A nanobody against a molybdopterin synthase sulfur carrier subunit

The surface this nanobody covers is a helical patch and its adjoining loops on the molybdopterin synthase sulfur carrier subunit of a Planctomycetaceae bacterium. Small hydrophobic side chains lie there among charged ones. All structures and outcomes here are computed predictions, with no measured affinity behind them.

Target sequence: MTVKVCFEAQLRVAAGVEFVEVPLTDGDSVADVLRAASVAVPASVSDRLFAEDGSVRTSLLIFWNEIPVSARQCSTEGARTGDTIVVCPPIAGG

Starting nanobody: QVQLVESGGGLAQAGGSLRLSCAASGRTSSILITAWFRQPPGKEREFVAAGFSGSSYTYYADSVKGRFTISRDNAKNTVYLQMNSLKPEDTAVYYCAASKRIGPLPPEEFDYWGQGTQVTVSS

Folding the sequences together gives this model.
Amino acid sequence: MTVKVCFEAQLRVAAGVEFVEVPLTDGDSVADVLRAASVAVPASVSDRLFAEDGSVRTSLLIFWNEIPVSARQCSTEGARTGDTIVVCPPIAGG
Amino acid sequence: QVQLVESGGGLAQAGGSLRLSCAASGRTSSILITAWFRQPPGKEREFVAAGFSGSSYTYYADSVKGRFTISRDNAKNTVYLQMNSLKPEDTAVYYCAASKRIGPLPPEEFDYWGQGTQVTVSS
Repeated sequence: MTVKVCFEAQLRVAAGVEFVEVPLTDGDSVADVLRAASVAVPASVSDRLFAEDGSVRTSLLIFWNEIPVSARQCSTEGARTGDTIVVCPPIAGG
Repeated sequence: QVQLVESGGGLAQAGGSLRLSCAASGRTSSILITAWFRQPPGKEREFVAAGFSGSSYTYYADSVKGRFTISRDNAKNTVYLQMNSLKPEDTAVYYCAASKRIGPLPPEEFDYWGQGTQVTVSS
């Protein structure tokens, strides 16, 4: 009854772990799963997941069971037990 | 500047219920997390429950899961803690706290604090 949140690239370095498993409550969105993960990792990770207004950063690369999703979709799509969510920092397009 | 005012504390019997309120005023739009902490007699302040602005997501300490419910009335800028199945161990001063950031929930991450409301549960 958990969801796995995997951190990639600089987020993995900041988190200090490859992933966390967070408890799932019925009706939790993918964004809610990210909120639960933010409780379990250093504040520097949370700052990279969420904007100052509390929304999921639109520049964040998010994969839900290997399918890319937008930050907006994260707020509406319901997570399920056994899901894997991968978060990657934005690609430097420099 | 945000001010938080708790109310609703008092005396309850074991097994009873109380509902705490936390009224927020000032620049409340900057608040992303509102939480309840409690300080039992002779012990350190401990986390109880948190709610997140813009979301129905809630997070609870294990000791209160299934008994306490946090909720919010956005029109009144008020957060509630419904406390059911009260135990003598729930006796504490309850504090409302608010954070401007999404993140971990230790007390030092919270920017604003209320003055506290006493809850006493007799056996």

Numbering runs sequentially along each chain, without an antibody numbering scheme. In the starting model, the binder's CDR1 rests Leu32 against target Asp53 and Gly54. CDR2 lays Phe52, Ser55, Tyr57 and Tyr59 along the target helix bearing Asp32, Arg35, Ala36 and Val39. CDR3 brings Ile102 to target Phe50 and Gly54, Pro104 to target Ala43, and Leu105 to target Val39. Each step edits the best design so far and is compared with it.

Step 1. What happens when Y57R and L105R put arginines into CDR2 and CDR3? Prediction: The design ranks far worse. Binder Tyr57 lay against target Asp32, Arg35 and Ala36, and binder Leu105 against target Val39, but the variant has no reliable pose. Charge may suit these partly hydrophobic sites poorly. The starting design stays.

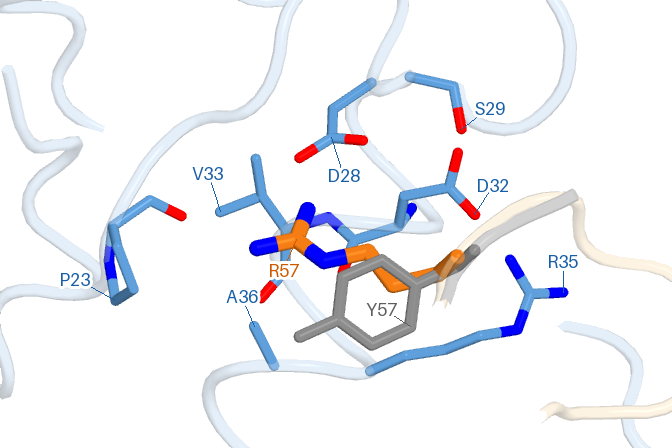
Y57R is overlaid on the earlier pose near target Asp32, Arg35 and Ala36, with the old side chain gray, the new one orange and target residues blue. The close-ups each come from a single predicted structure, whose polar contacts are dashed; some don't hold up in repeat predictions, and the text doesn't count them.

Step 2. How does the binder fare with Y59F in CDR2 and the charge reversal E109R in CDR3? Prediction: The modelled interface improves. Binder Glu109 only grazed target Ala43, whereas Arg109 packs against it and forms a salt bridge with target Asp47. Binder Phe59 keeps target Val39, though binder Tyr57 loses target Arg35. The new charge pair is a plausible cause, but it is not tested alone. Both edits carry forward.

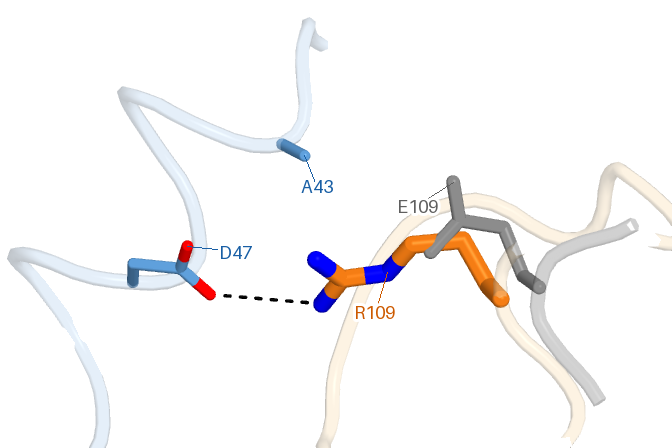
E109R is shown with target Ala43 and Asp47.

Step 3. What follows from F52E in CDR2, with I102W and P104N in CDR3? Prediction: The set is strongly deleterious. Binder Phe52 met target Arg35, Ile102 met target Phe50, and Pro104 met target Pro42 and Ala43. Glutamate could in principle pair with the arginine, but no dependable pose emerges, perhaps because too much nonpolar packing is disturbed. The edits are dropped.

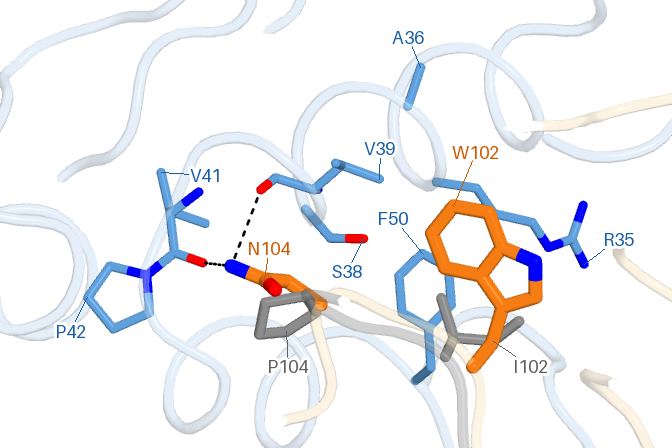
P104N and I102W are shown near target Val39, Pro42 and Phe50.

Step 4. What if Y57F and F59Y move a hydroxyl within CDR2, while P107E changes CDR3? Prediction: This design scores above the best design so far. Binder Tyr57 had been resting on target Ala36 alone, and Phe57 reaches target Asp32 and Arg35 too. Binder position 59 keeps target Val39, and position 107 makes no lasting contact before or after. The broader packing at 57 may explain the gain. All three edits are kept.

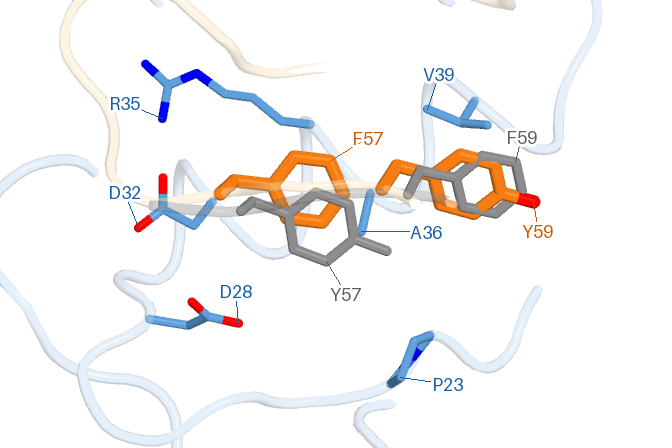
Y57F and F59Y are shown with target Asp32, Arg35, Ala36 and Val39.

Step 5. Where does L32R in CDR1 lead, together with I102N and P104I in CDR3? Prediction: The modelled interaction gets much weaker. Binder Leu32 lay on target Asp53 and Gly54, Ile102 on target Phe50, and Pro104 on target Ala43. The variant cannot be placed with confidence, even with an arginine offered to the acidic loop. Lost hydrophobic contact is one possible reason. Nothing is retained.

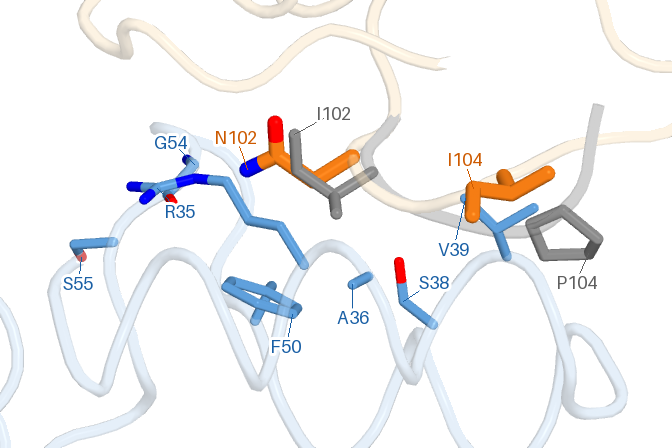
I102N and P104I are overlaid on the earlier pose near target Val39 and Phe50.

Step 6. How do G103R and L105N, both in CDR3, affect the design? Prediction: It ranks far worse and is set aside. Binder Gly103 only brushed target Ser38, Val39 and Ser46, while binder Leu105 packed against that valine. With no settled pose, we can only infer that arginine crowds the loop or that asparagine covers valine poorly.

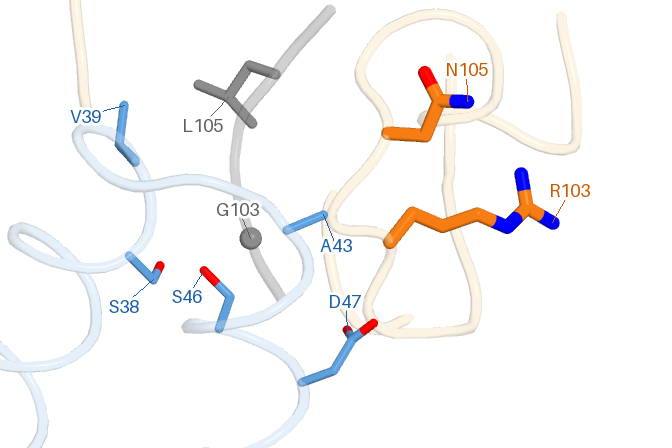
G103R and L105N are overlaid on the earlier pose near target Ser38, Val39 and Ser46.

Step 7. What do the hydrophobic CDR3 edits I102W and P104L bring? Prediction: The modelled interface deteriorates sharply. The contacts of binder Ile102 with target Phe50 and binder Pro104 with target Ala43 give way to an uncertain pose. Hydrophobicity alone seems insufficient, since tryptophan is much bulkier and leucine lacks proline's backbone restraint. Neither edit stays.

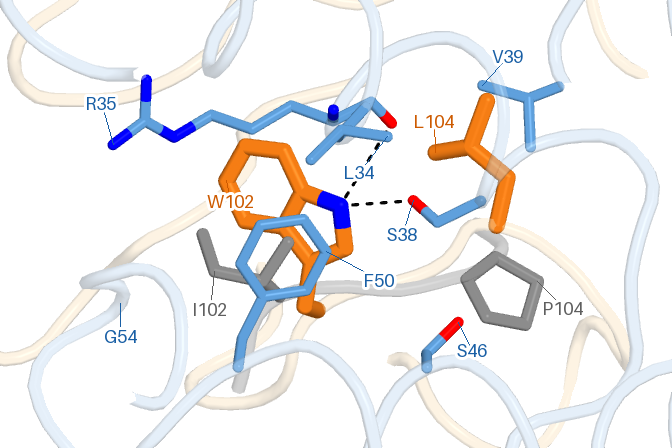
I102W and P104L are shown near target Val39, Ser46 and Phe50.

Step 8. What comes of S55Y and F57D in CDR2? Prediction: The pair is strongly deleterious and is discarded. Binder Ser55 hydrogen-bonded to target Asp32 and touched target Arg35, while binder Phe57 covered both and target Ala36. No convincing pose remains. Tyrosine may be too long to make serine's bond, and aspartate may be repelled by target Asp32.

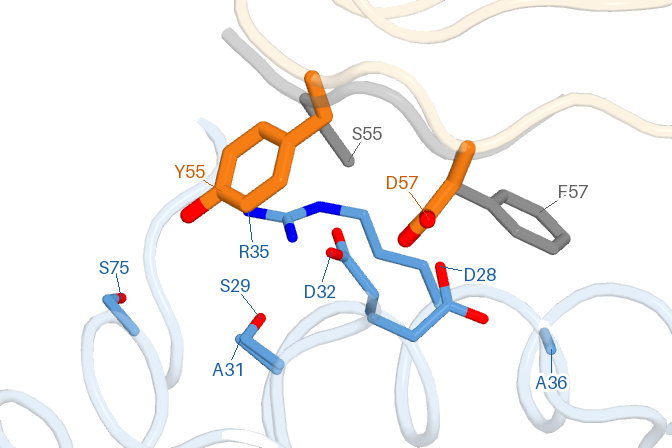
S55Y and F57D are overlaid on the earlier pose near target Asp32, Arg35 and Ala36.

Step 9. How does CDR3 respond to G103L and P104V? Prediction: The variant scores far below the best design so far. Binder Gly103 skimmed target Ser38, Val39 and Ser46, with binder Pro104 against target Ala43, and the new pose is unreliable. Glycine and proline have unusual backbone preferences, so together they may set the loop's shape. Both remain in place.

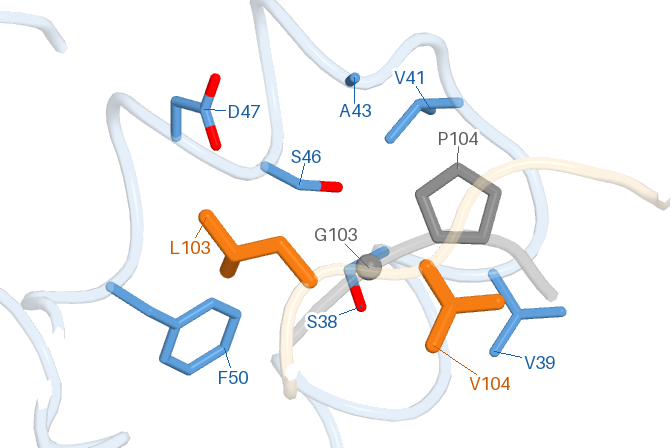
P104V and G103L are shown near target Ser38, Val39, Ala43 and Ser46.

Step 10. What is the effect of I102L, P104S and R109Y, all in CDR3? Prediction: The modelled interaction weakens greatly. Binder Ile102 packed on target Phe50, Pro104 and Arg109 shared target Ala43, and Arg109 paired with target Asp47. Tyrosine cannot form that salt bridge, but the starting design held a pose without it, so the other edits may contribute to the uncertain placement. None is adopted.

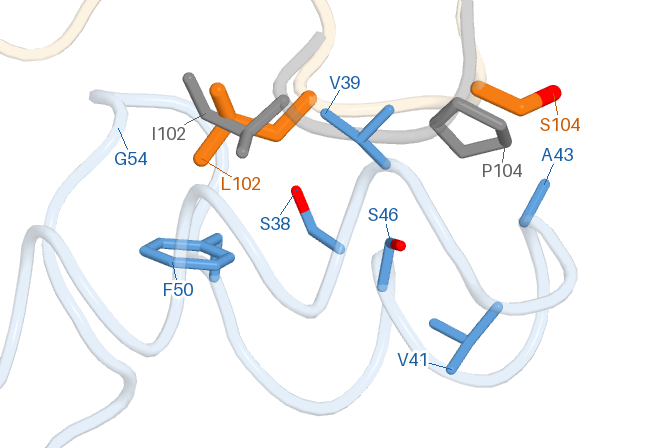
I102L and P104S are overlaid on the earlier pose near target Ala43 and Phe50.

Step 11. What happens when S55N and F57W enlarge two CDR2 side chains? Prediction: The design ranks far worse. Binder Asn55 hardly reaches target Asp32, losing serine's hydrogen bond and its contact with target Arg35. Binder Trp57 keeps target Ala36 but trades target Asp32 and Arg35 for target Pro23. Binder Leu32 also loses target Gly54, suggesting that the added bulk shifts the nanobody. The edits are left behind.

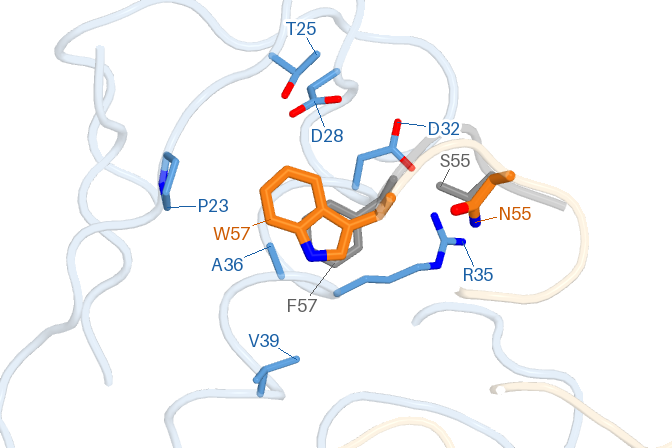
F57W and S55N are shown with target Pro23, Asp32, Arg35 and Ala36.

Step 12. How do two tyrosines fare, L32Y in CDR1 and F57Y in CDR2? Prediction: The modelled interface deteriorates badly. Binder Leu32 sat on target Asp53 and Gly54, and binder Phe57 on target Asp32, Arg35 and Ala36, but the pose is now in doubt. Earlier designs accommodated Tyr57, so suspicion falls mainly on the ring at binder position 32. Neither change carries forward.

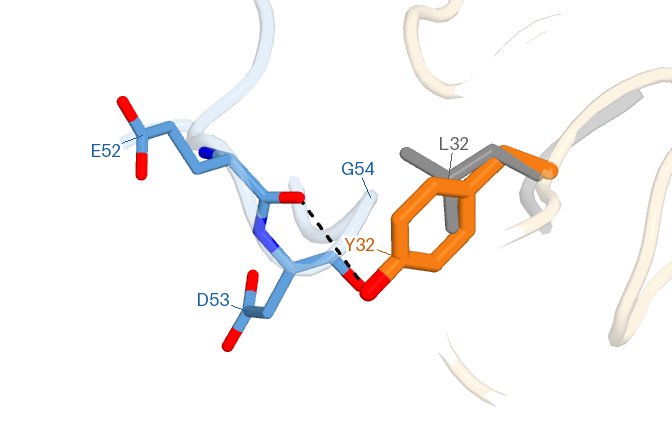
L32Y is shown beside target Glu52, Asp53 and Gly54.

Step 13. What results from S55R in CDR2 with L105G in CDR3? Prediction: The combination is highly deleterious, and no credible pose is found. Arginine might attract target Asp32, which binder Ser55 hydrogen-bonded, but it also brings positive charge near target Arg35. Glycine removes the side chain with which binder Leu105 covered target Val39. The best design so far stands.

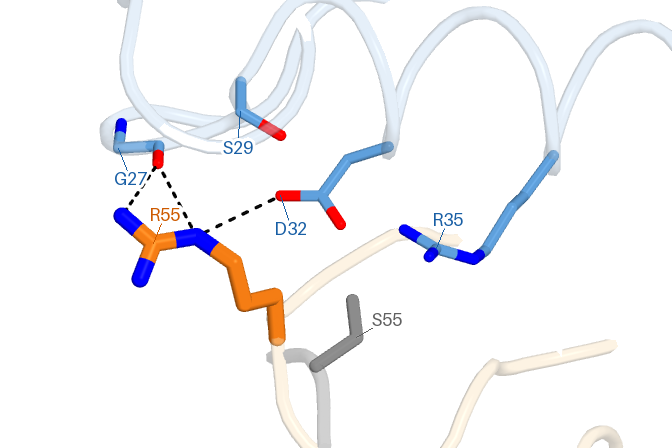
S55R is shown near target Asp32 and Arg35.

Step 14. What do the larger side chains of F52W in CDR2 and L105Y in CDR3 do? Prediction: The design scores far below the best design so far and is dropped. Binder Phe52 packed against target Arg35, and binder Leu105 against target Val39. The variant has no trustworthy pose, possibly because these neighbouring sites on the helix leave little spare room.

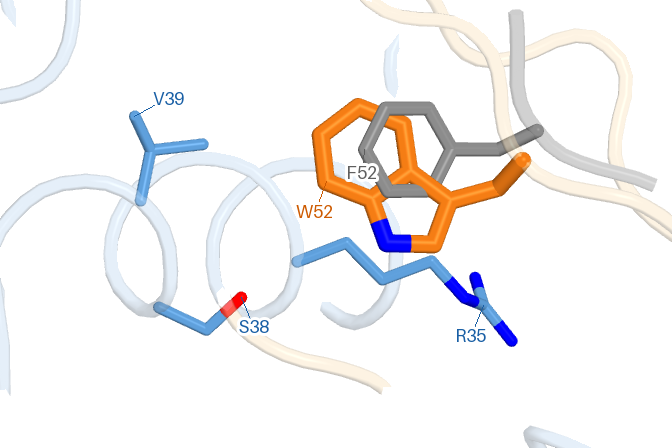
F52W is shown near target Arg35, Ser38 and Val39.

Step 15. Where do F57V and Y59F take CDR2? Prediction: The pair is beneficial. Binder Val57 keeps target Asp32 and Ala36 while giving up target Arg35. Binder Phe59 adds target Ala36 to the Val39 contact that tyrosine made, and binder Phe52 now reaches target Val39 too. The smaller valine may let both rings settle closer, although neither edit is isolated. Both are carried forward.

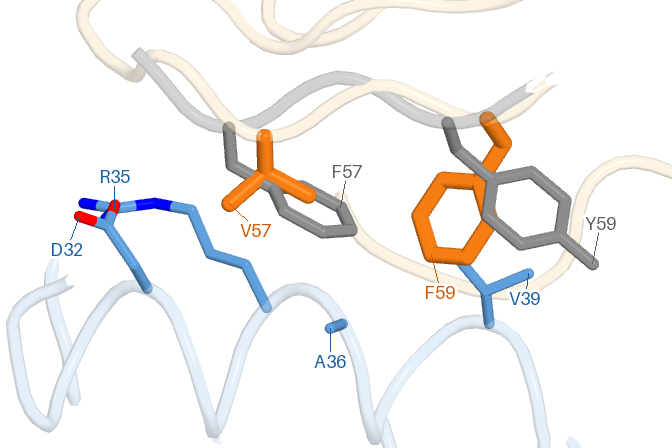
F57V and Y59F are shown with target Asp32, Arg35, Ala36 and Val39.

Step 16. What follows when F52Y in CDR2 joins P104M and L105W in CDR3? Prediction: The modelled interaction becomes far weaker. Binder Phe52 spanned target Arg35 and Val39, Pro104 met target Pro42 and Ala43, and Leu105 shared target Val39. Every replacement is larger, so crowding could explain why no firm pose appears. The edits are not kept.

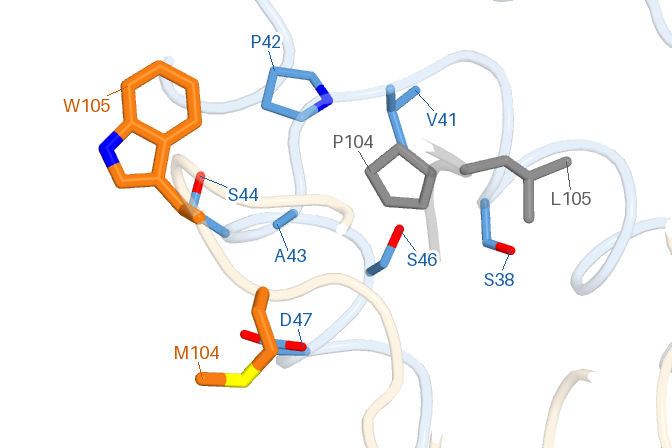
P104M and L105W are overlaid on the earlier pose near target Pro42 and Ala43.

Step 17. How do the polar edits L32S in CDR1 and R109N in CDR3 turn out? Prediction: The variant ranks far worse, and its placement is uncertain. Serine offers less surface than binder Leu32 did to target Asp53 and Gly54. Asparagine lacks the reach and charge with which binder Arg109 engaged target Ala43 and Asp47. Either loss could matter, and both edits are discarded.

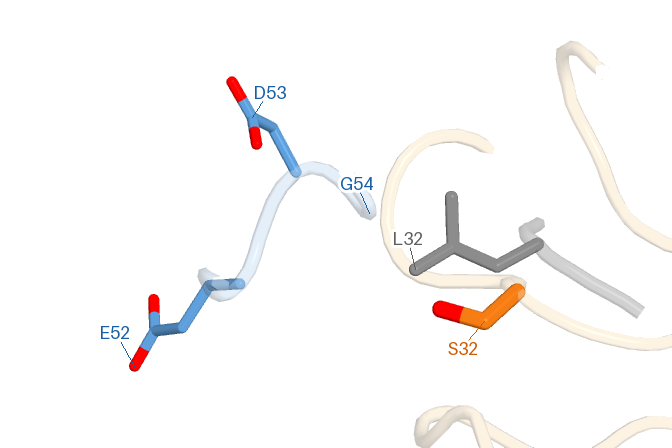
L32S is shown beside target Glu52, Asp53 and Gly54.

Step 18. What happens to CDR2 with S55T, V57P and F59I? Prediction: The modelled interface deteriorates greatly. Binder Ser55 engaged target Asp32 and Arg35, Val57 touched target Asp32 and Ala36, and Phe59 covered target Ala36 and Val39. No reliable pose survives. Threonine keeps a hydroxyl, but proline may distort the backbone and isoleucine lacks the flat ring. These edits are dropped.

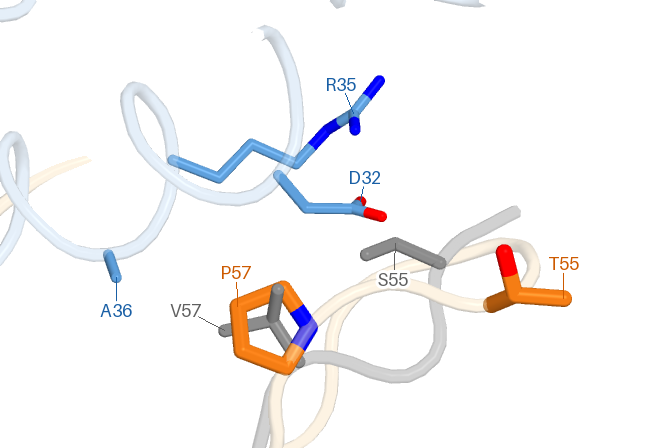
V57P and S55T are overlaid on the earlier pose near target Asp32, Arg35 and Ala36.

The best design overall comes from step 15, carrying Y57V, Y59F, P107E and E109R relative to the start. It is predicted to rank far better than the starting nanobody, and its interface is modelled with confidence.

Final sequence: QVQLVESGGGLAQAGGSLRLSCAASGRTSSILITAWFRQPPGKEREFVAAGFSGSSVTFYADSVKGRFTISRDNAKNTVYLQMNSLKPEDTAVYYCAASKRIGPLPEERFDYWGQGTQVTVSS

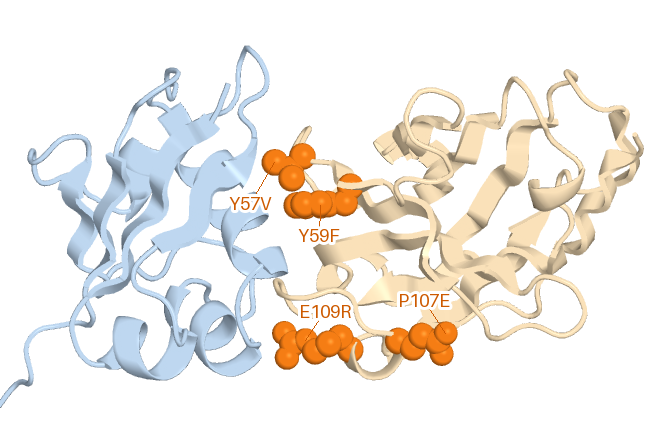
The final complex shows the target in pale blue and the binder in pale orange, with side chains that differ from the start as orange spheres.

What does this target want from a binder? The predictions favor close-fitting nonpolar cover for target Ala36, Val39 and the stalk of Arg35, supplied by binder Phe52, Val57, Phe59 and Leu105. Binder position 57 also accommodates phenylalanine or tyrosine, and position 59 tyrosine. They favor aliphatic binder Leu32 and Ile102 against the target loop from Phe50 to Gly54, and the binder's Gly103 and Pro104 left intact, with the proline on target Pro42 and Ala43. The favored polar partners are a small hydroxyl at binder Ser55 for target Asp32 and a long positive side chain at binder Arg109 for target Asp47. Binder Glu107 has no evident interface role.

The predictions disfavor charge or extra bulk at the nonpolar sites, stripping back their side chains, enlarging binder Ser55 and replacing binder Pro104. Because every step combines edits, these preferences are inferred from groups of changes, and no single edit's contribution is established.